User: The target is an antitoxin VbhA domain-containing protein from Sphingobium: MPLSDWELWACAQQVIKQHGAKAPLHLASRIGELATAGDLDGVQTWKAIAERVDQLMDYRAGRPLSKQ

The starting nanobody is: QVQLQESGGGLVQPGGSLRLSCAASGSTSSIIAMGWYRQAPGKQREQVATIGNFGTTNYADSVKGRFTISRDNAKNTVYLQMNSLKPEDTAVYYCNALVNSPSGRLYHSWGQGTQVTVSS

Predicted structure:
């Protein structure tokens, strides 16, 4: 069962709480490990979490959340 | 591993109240969120209420204003206070936890379910 949008945001908040400014490095390492293990569903899920972490970190830095 | 133990289900008249409890044990520090889902006969399982580690909550529209999820962190227990119960609330209620394992796998742990029946 895929994670809901609410759950993906809950995960993103937890990653930032635990890793702070190193959250992008942690996420890249986790995605790499899952890819090496062949866990494609895990890769997809963690990429969705990483997108939300990027948005939260851009918001905290004062950048608009809806702009690329 | 995370284990979930539900309690508090039963038979109640319309307009009545019940309080469900779900105690988590095992690797509880790996829990990201907990909540309640329900499944009525012939229907898909649906989210009822969830609560995160930082106190944020989410409710299904059909239960807003009637149900309240809360958490006792010292006991690793979540509660669902169900007020103004209706026959439509009749279902098996499942406790759920979203768990981030040490290996990085995200998964849901489920309780066994507790029956709630709202009938005259």

How does it sit?

Reply: Numbering each chain sequentially, the binder's CDR1 rests Ile32 on target Ala10 and Cys11, while CDR2 lies along target Trp6, Gln13, Gln14 and Lys17. CDR3 reaches from the target's N-terminus and Glu7 to its Arg30, Asp39 and Trp46. All structures and outcomes here are computed predictions, not laboratory measurements.

User: The first round changes the binder's threonine 50 to isoleucine, asparagine 53 to serine, glycine 104 to arginine and histidine 108 to glycine. Thr50 touches target Trp6, and the others hydrogen-bond to target Gln14, Trp46 and Glu7, respectively. Would you expect this to help?

Reply: No, it should hinder engagement severely. No reliable pose emerges, so contacts cannot explain the loss.

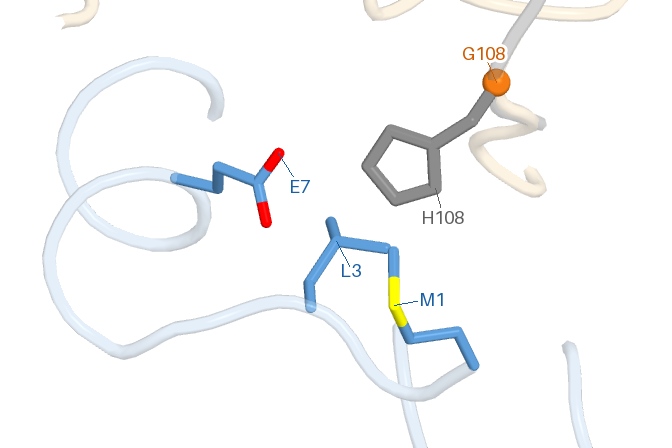
Histidine 108 to glycine, overlaid on the earlier pose, with the old side chain gray, the new residue orange and target Met1, Leu3 and Glu7 blue. Only one of the repeated predictions is pictured each time, with dashes for its possible hydrogen bonds; the text follows the consensus of the predictions, so the two can differ.

User: Next come asparagine 100 to leucine, serine 101 to threonine, glycine 104 to leucine and arginine 105 to tyrosine. Asn100 hydrogen-bonds to target Arg30, Ser101 has no steady partner, Gly104's backbone bonds to target Trp46, and Arg105 pairs with target Asp39. Are they worth keeping?

Reply: Yes, predicted binding improves, making this the incumbent, the best design so far and the base for further mutations. The pose shifts. Leu100 lies against target Cys11, Gln14 and Trp46, and Leu104 against target Val15, His26, Leu27, Arg30 and Trp46. Thr101 grazes target Gln18, and Tyr105 meets target Arg30. Covering the nonpolar surface around Trp46 probably helps, though no mutation is isolated.

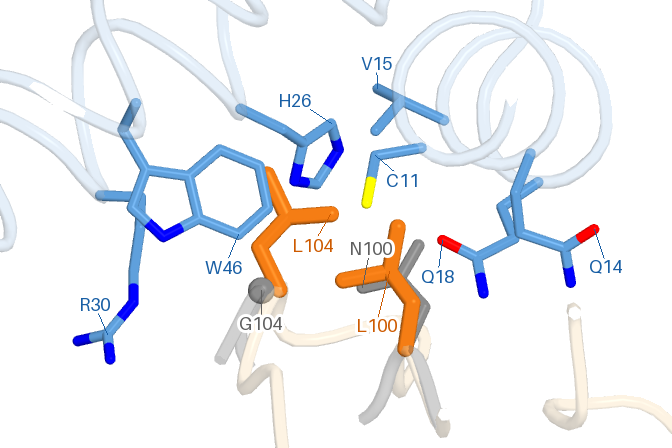
Glycine 104 to leucine and asparagine 100 to leucine near target Cys11, Val15 and Trp46, with the old binder overlaid on the new pose.

User: What's the likely effect of serine 30 to asparagine, glycine 52 to aspartate, proline 102 to valine and leucine 104 to histidine? The binder's Ser30 and Gly52 graze target Gln14 and Trp6, Pro102's backbone bonds to target His19, and Leu104 covers the Trp46 patch.

Reply: Likely a large loss in binding. Asn30 has no stable contact, Asp52 only grazes, and Val102 loses the backbone bond. His104 bonds to target His19 but leaves Leu27, perhaps a poor trade for nonpolar packing.

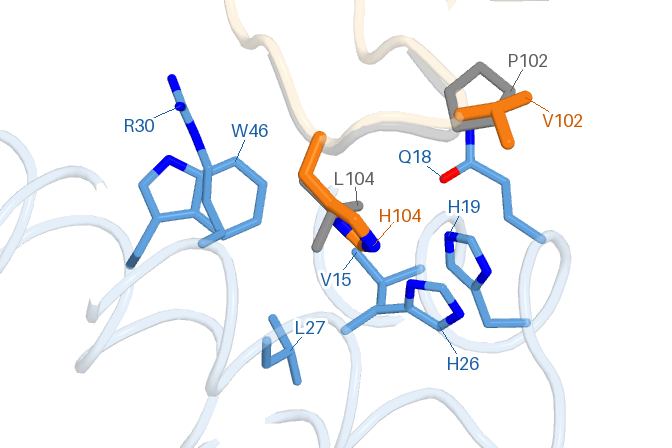
Leucine 104 to histidine and proline 102 to valine near target His19, Leu27 and Trp46.

User: Would threonine 101 to valine, proline 102 to arginine, leucine 104 to tyrosine and leucine 106 to isoleucine help? On the target, the first three touch Gln18, His19 and the Trp46 patch, and the fourth touches Leu3 and Cys11.

Reply: No, they should hinder engagement. Val101 loses contact, Arg102 touches only lightly, and Ile106 trades target Cys11 for Trp46. Tyr104 lies on target Arg30 and Glu33, suggesting that its ring does not fit where leucine sits.

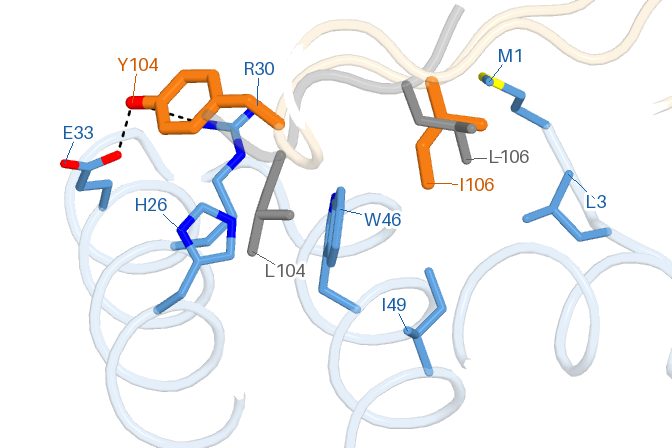
Leucine 104 to tyrosine and leucine 106 to isoleucine near target Leu3, Arg30, Glu33 and Trp46.

User: Take glycine 52 to aspartate, leucine 100 to arginine, threonine 101 to aspartate and tyrosine 105 to leucine. Their target neighbors include Trp6, Trp46, Gln18 and Arg30, respectively. Is that set worth adopting?

Reply: No, predicted binding declines sharply. The binder has no dependable placement, so a penalty for burying the new charges is only a guess.

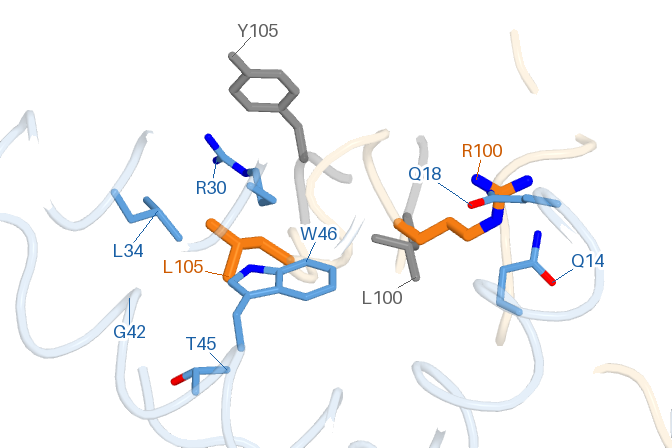
Leucine 100 to arginine and tyrosine 105 to leucine, overlaid on the earlier pose near target Gln14, Arg30 and Trp46.

User: What should follow from leucine 100 to glutamate and leucine 104 to glycine, where both leucines flank target Trp46?

Reply: A large predicted loss. Glu100 forms a salt bridge with target Arg30, Gly104 hardly reaches the surface, and the pose shifts, restoring some starting CDR2 contacts. The charge pair apparently cannot replace the leucines' packing.

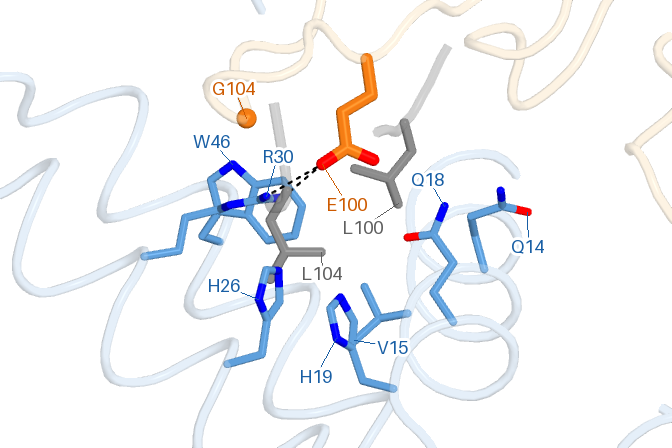
Leucine 104 to glycine and leucine 100 to glutamate near target Val15, Arg30 and Trp46.

User: Binder Phe54 rests on target Gln13. Would you expect phenylalanine 54 to leucine to help?

Reply: No, modelled engagement seems unaffected, so Phe54 stays. Leucine makes the same contact, which apparently needs no aromatic ring.

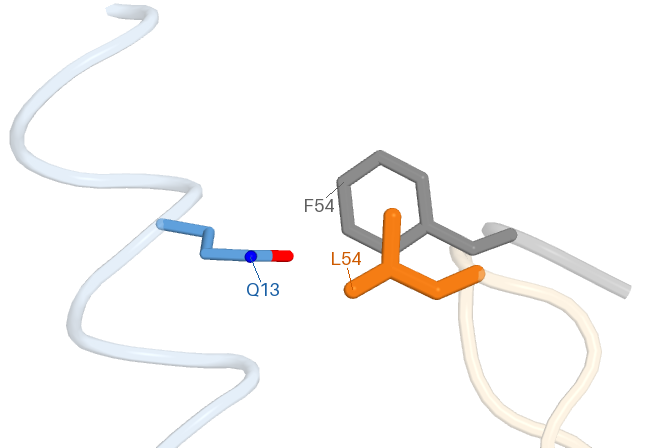
Phenylalanine 54 to leucine beside target Gln13.

User: Is leucine 106 to phenylalanine, against target Leu3 and Cys11, worth keeping?

Reply: No, predicted binding declines. Like isoleucine earlier, Phe106 keeps target Leu3 but trades Cys11 for Trp46. Shape seems to matter here as well as hydrophobicity.

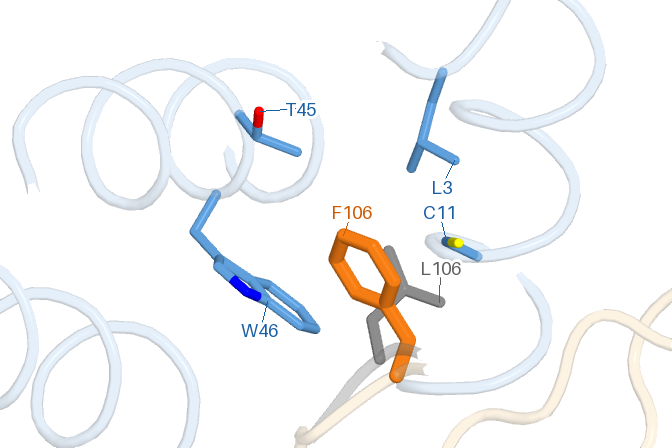
Leucine 106 to phenylalanine near target Leu3, Cys11 and Trp46.

User: The incumbent's His108 has no lasting target contact. What's the likely effect of histidine 108 to arginine?

Reply: Likely a gain in binding, and this becomes the incumbent. Arg108 touches target Met1 and forms a salt bridge with target Glu7. Arginine is longer and more reliably charged than histidine, which probably lets it hold that carboxylate.

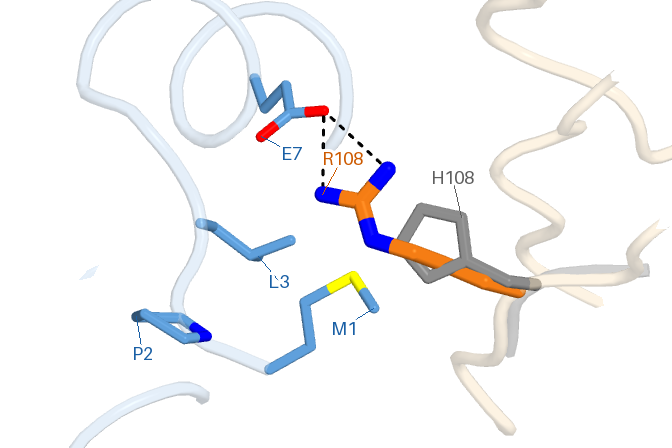
Histidine 108 to arginine near target Met1 and Glu7.

User: Would leucine 100 to isoleucine and leucine 104 to isoleucine, both touching target Trp46, help?

Reply: No, they should hinder engagement greatly. Ile100 loses target Gln14. Ile104 gains target His19 but loses Val15, Leu27 and the backbone bond to Arg30. Isoleucine branches closer to the backbone, which may spoil the fit despite its equal size.

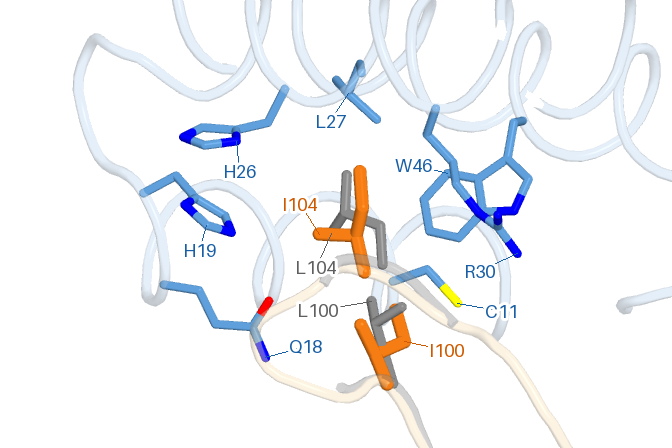
Leucine 104 to isoleucine and leucine 100 to isoleucine near target Cys11, Leu27 and Trp46.

User: Binder Tyr105 leans on target Arg30. Is tyrosine 105 to isoleucine worth adopting?

Reply: Not especially; predicted binding barely changes, and tyrosine stays. Ile105 only brushes Arg30, suggesting that this contact contributes little.

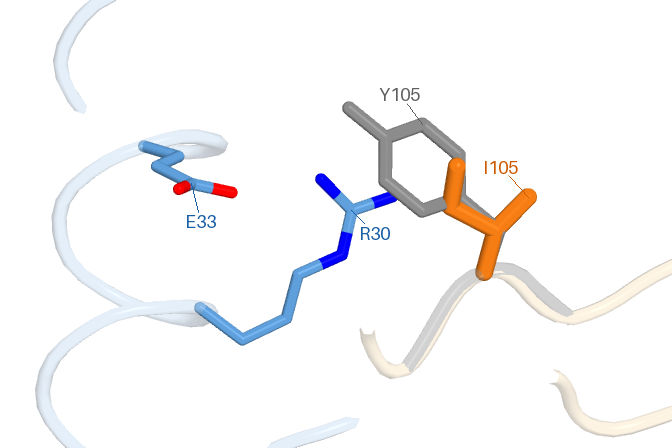
Tyrosine 105 to isoleucine near target Arg30 and Glu33.

User: What's the likely effect of glycine 52 to phenylalanine and threonine 56 to isoleucine? Gly52 skims target Trp6, and Thr56 rests against it.

Reply: Likely a gain in binding, and both enter the incumbent. Phe52 covers target Trp6, Glu7 and Ala10, Ile56 keeps the Trp6 contact, and binder Phe54 now reaches Trp6 and Ala10. Binder Ala33 and Arg108 let go of Trp6 and Met1, respectively. A nonpolar cluster around the tryptophan plausibly explains the gain, though this round cannot divide the credit.

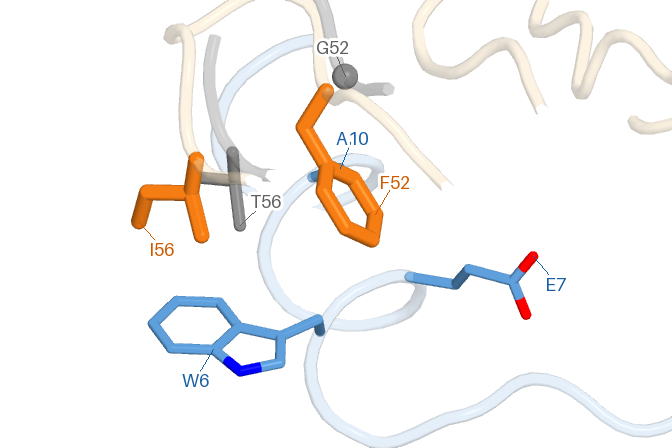
Glycine 52 to phenylalanine and threonine 56 to isoleucine near target Trp6, Glu7 and Ala10.

User: Would phenylalanine 52 to aspartate and arginine 108 to histidine help? Phe52 sits in that cluster, and Arg108 pairs with target Glu7.

Reply: No, engagement is expected to suffer badly. Asp52 touches only target Trp6, binder Phe54 and Ile56 leave that ring, and the salt bridge disappears. Aspartate may also repel target Glu7.

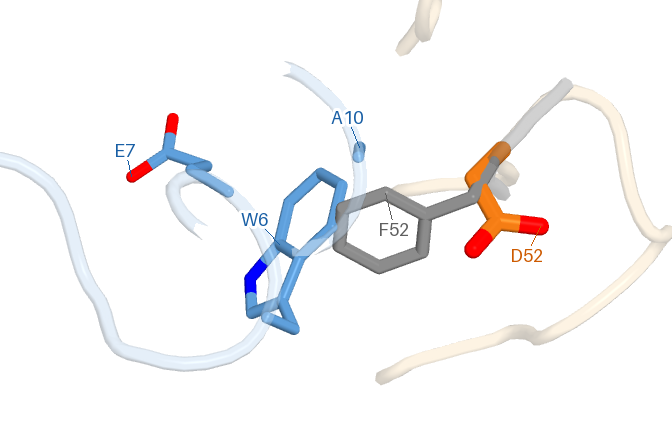
Phenylalanine 52 to aspartate near target Trp6, Glu7 and Ala10.

User: Consider isoleucine 32 to leucine, phenylalanine 52 to threonine, serine 103 to asparagine and leucine 104 to asparagine. Ile32 touches target Ala10, Cys11 and Gln14, Ser103 grazes target Arg30, and Phe52 and Leu104 cover the two tryptophan patches. Are these worth keeping?

Reply: No, predicted binding falls steeply. Leu32 loses target Ala10, Thr52 retains only Trp6, and Asn103 has no steady partner. Asn104 bonds to target His19 but gives up Val15, His26 and Leu27. Thinner packing at both patches is a plausible cause.

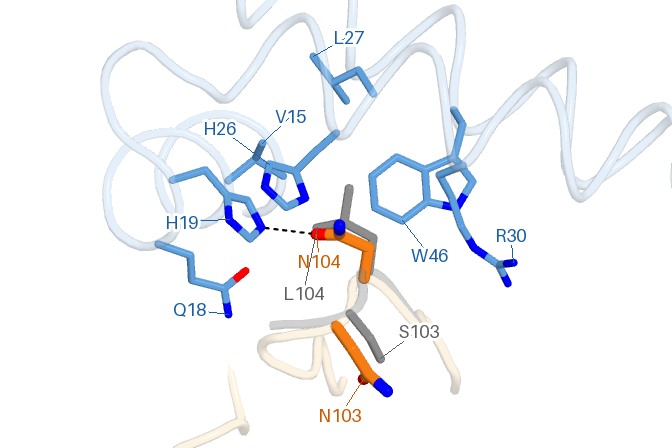
Leucine 104 to asparagine and serine 103 to asparagine near target Val15, His19, Arg30 and Trp46.

User: What about phenylalanine 52 to asparagine alone, over target Trp6, Glu7 and Ala10?

Reply: Likely a loss in binding. Asn52 keeps only Trp6, and binder Phe54 and Ile56 again leave that ring as Ala33 and Thr50 return to it. This single mutation suggests that Phe52 both supplies contact and organizes its neighbors.

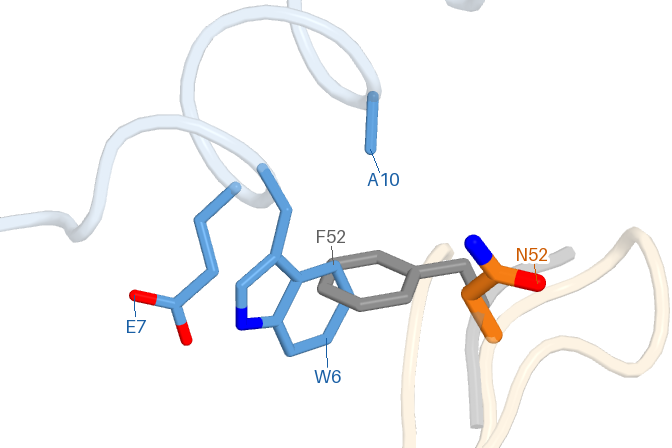
Phenylalanine 52 to asparagine near target Trp6, Glu7 and Ala10.

User: Binder Tyr105 now only brushes target Arg30. Would tyrosine 105 to leucine help?

Reply: No, modelled engagement is about the same, and the incumbent stands. Leu105 touches Arg30 just as lightly, consistent with a peripheral position.

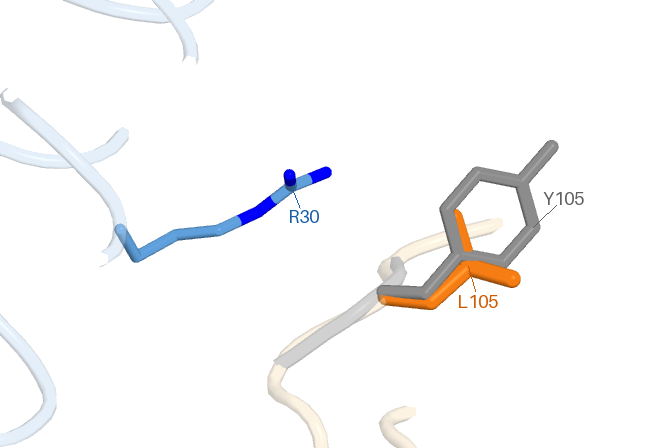
Tyrosine 105 to leucine beside target Arg30.

User: Which design is best overall?

Reply: The incumbent, which carries Phe52, Ile56, Leu100, Thr101, Leu104, Tyr105 and Arg108 and is predicted to bind far better than the start: QVQLQESGGGLVQPGGSLRLSCAASGSTSSIIAMGWYRQAPGKQREQVATIFNFGITNYADSVKGRFTISRDNAKNTVYLQMNSLKPEDTAVYYCNALVLTPSLYLYRSWGQGTQVTVSS

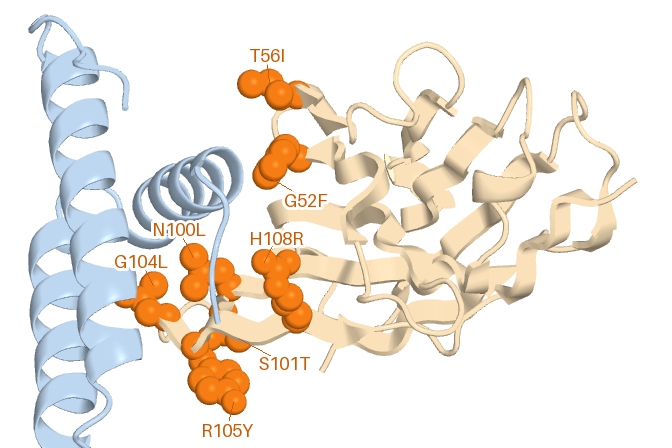
The final complex, with the target pale blue, the binder pale orange and side chains that differ from the start as orange spheres.

User: What does this target want from a binder?

Reply: The predictions favor well-fitted nonpolar side chains around target Trp6 and Trp46. At Trp6, that means binder Phe52, flanked by Phe54 and Ile56. At Trp46, it means Leu100 and Leu104, though neither is ever changed alone, in a loop whose backbone bonds to target Gln18, His19 and Arg30. Between the patches, binder Ile32 and Leu106 cover target Cys11, while Leu98 rests on target Glu7 and Arg108 complements its charge.

Binder position 105 tolerates tyrosine, isoleucine or leucine. The predictions disfavor small polar residues at 52, phenylalanine at 106, and every tried combination that replaces Leu100 or Leu104, even with isoleucine. Above all, they argue against giving up that packing for a new hydrogen bond or salt bridge.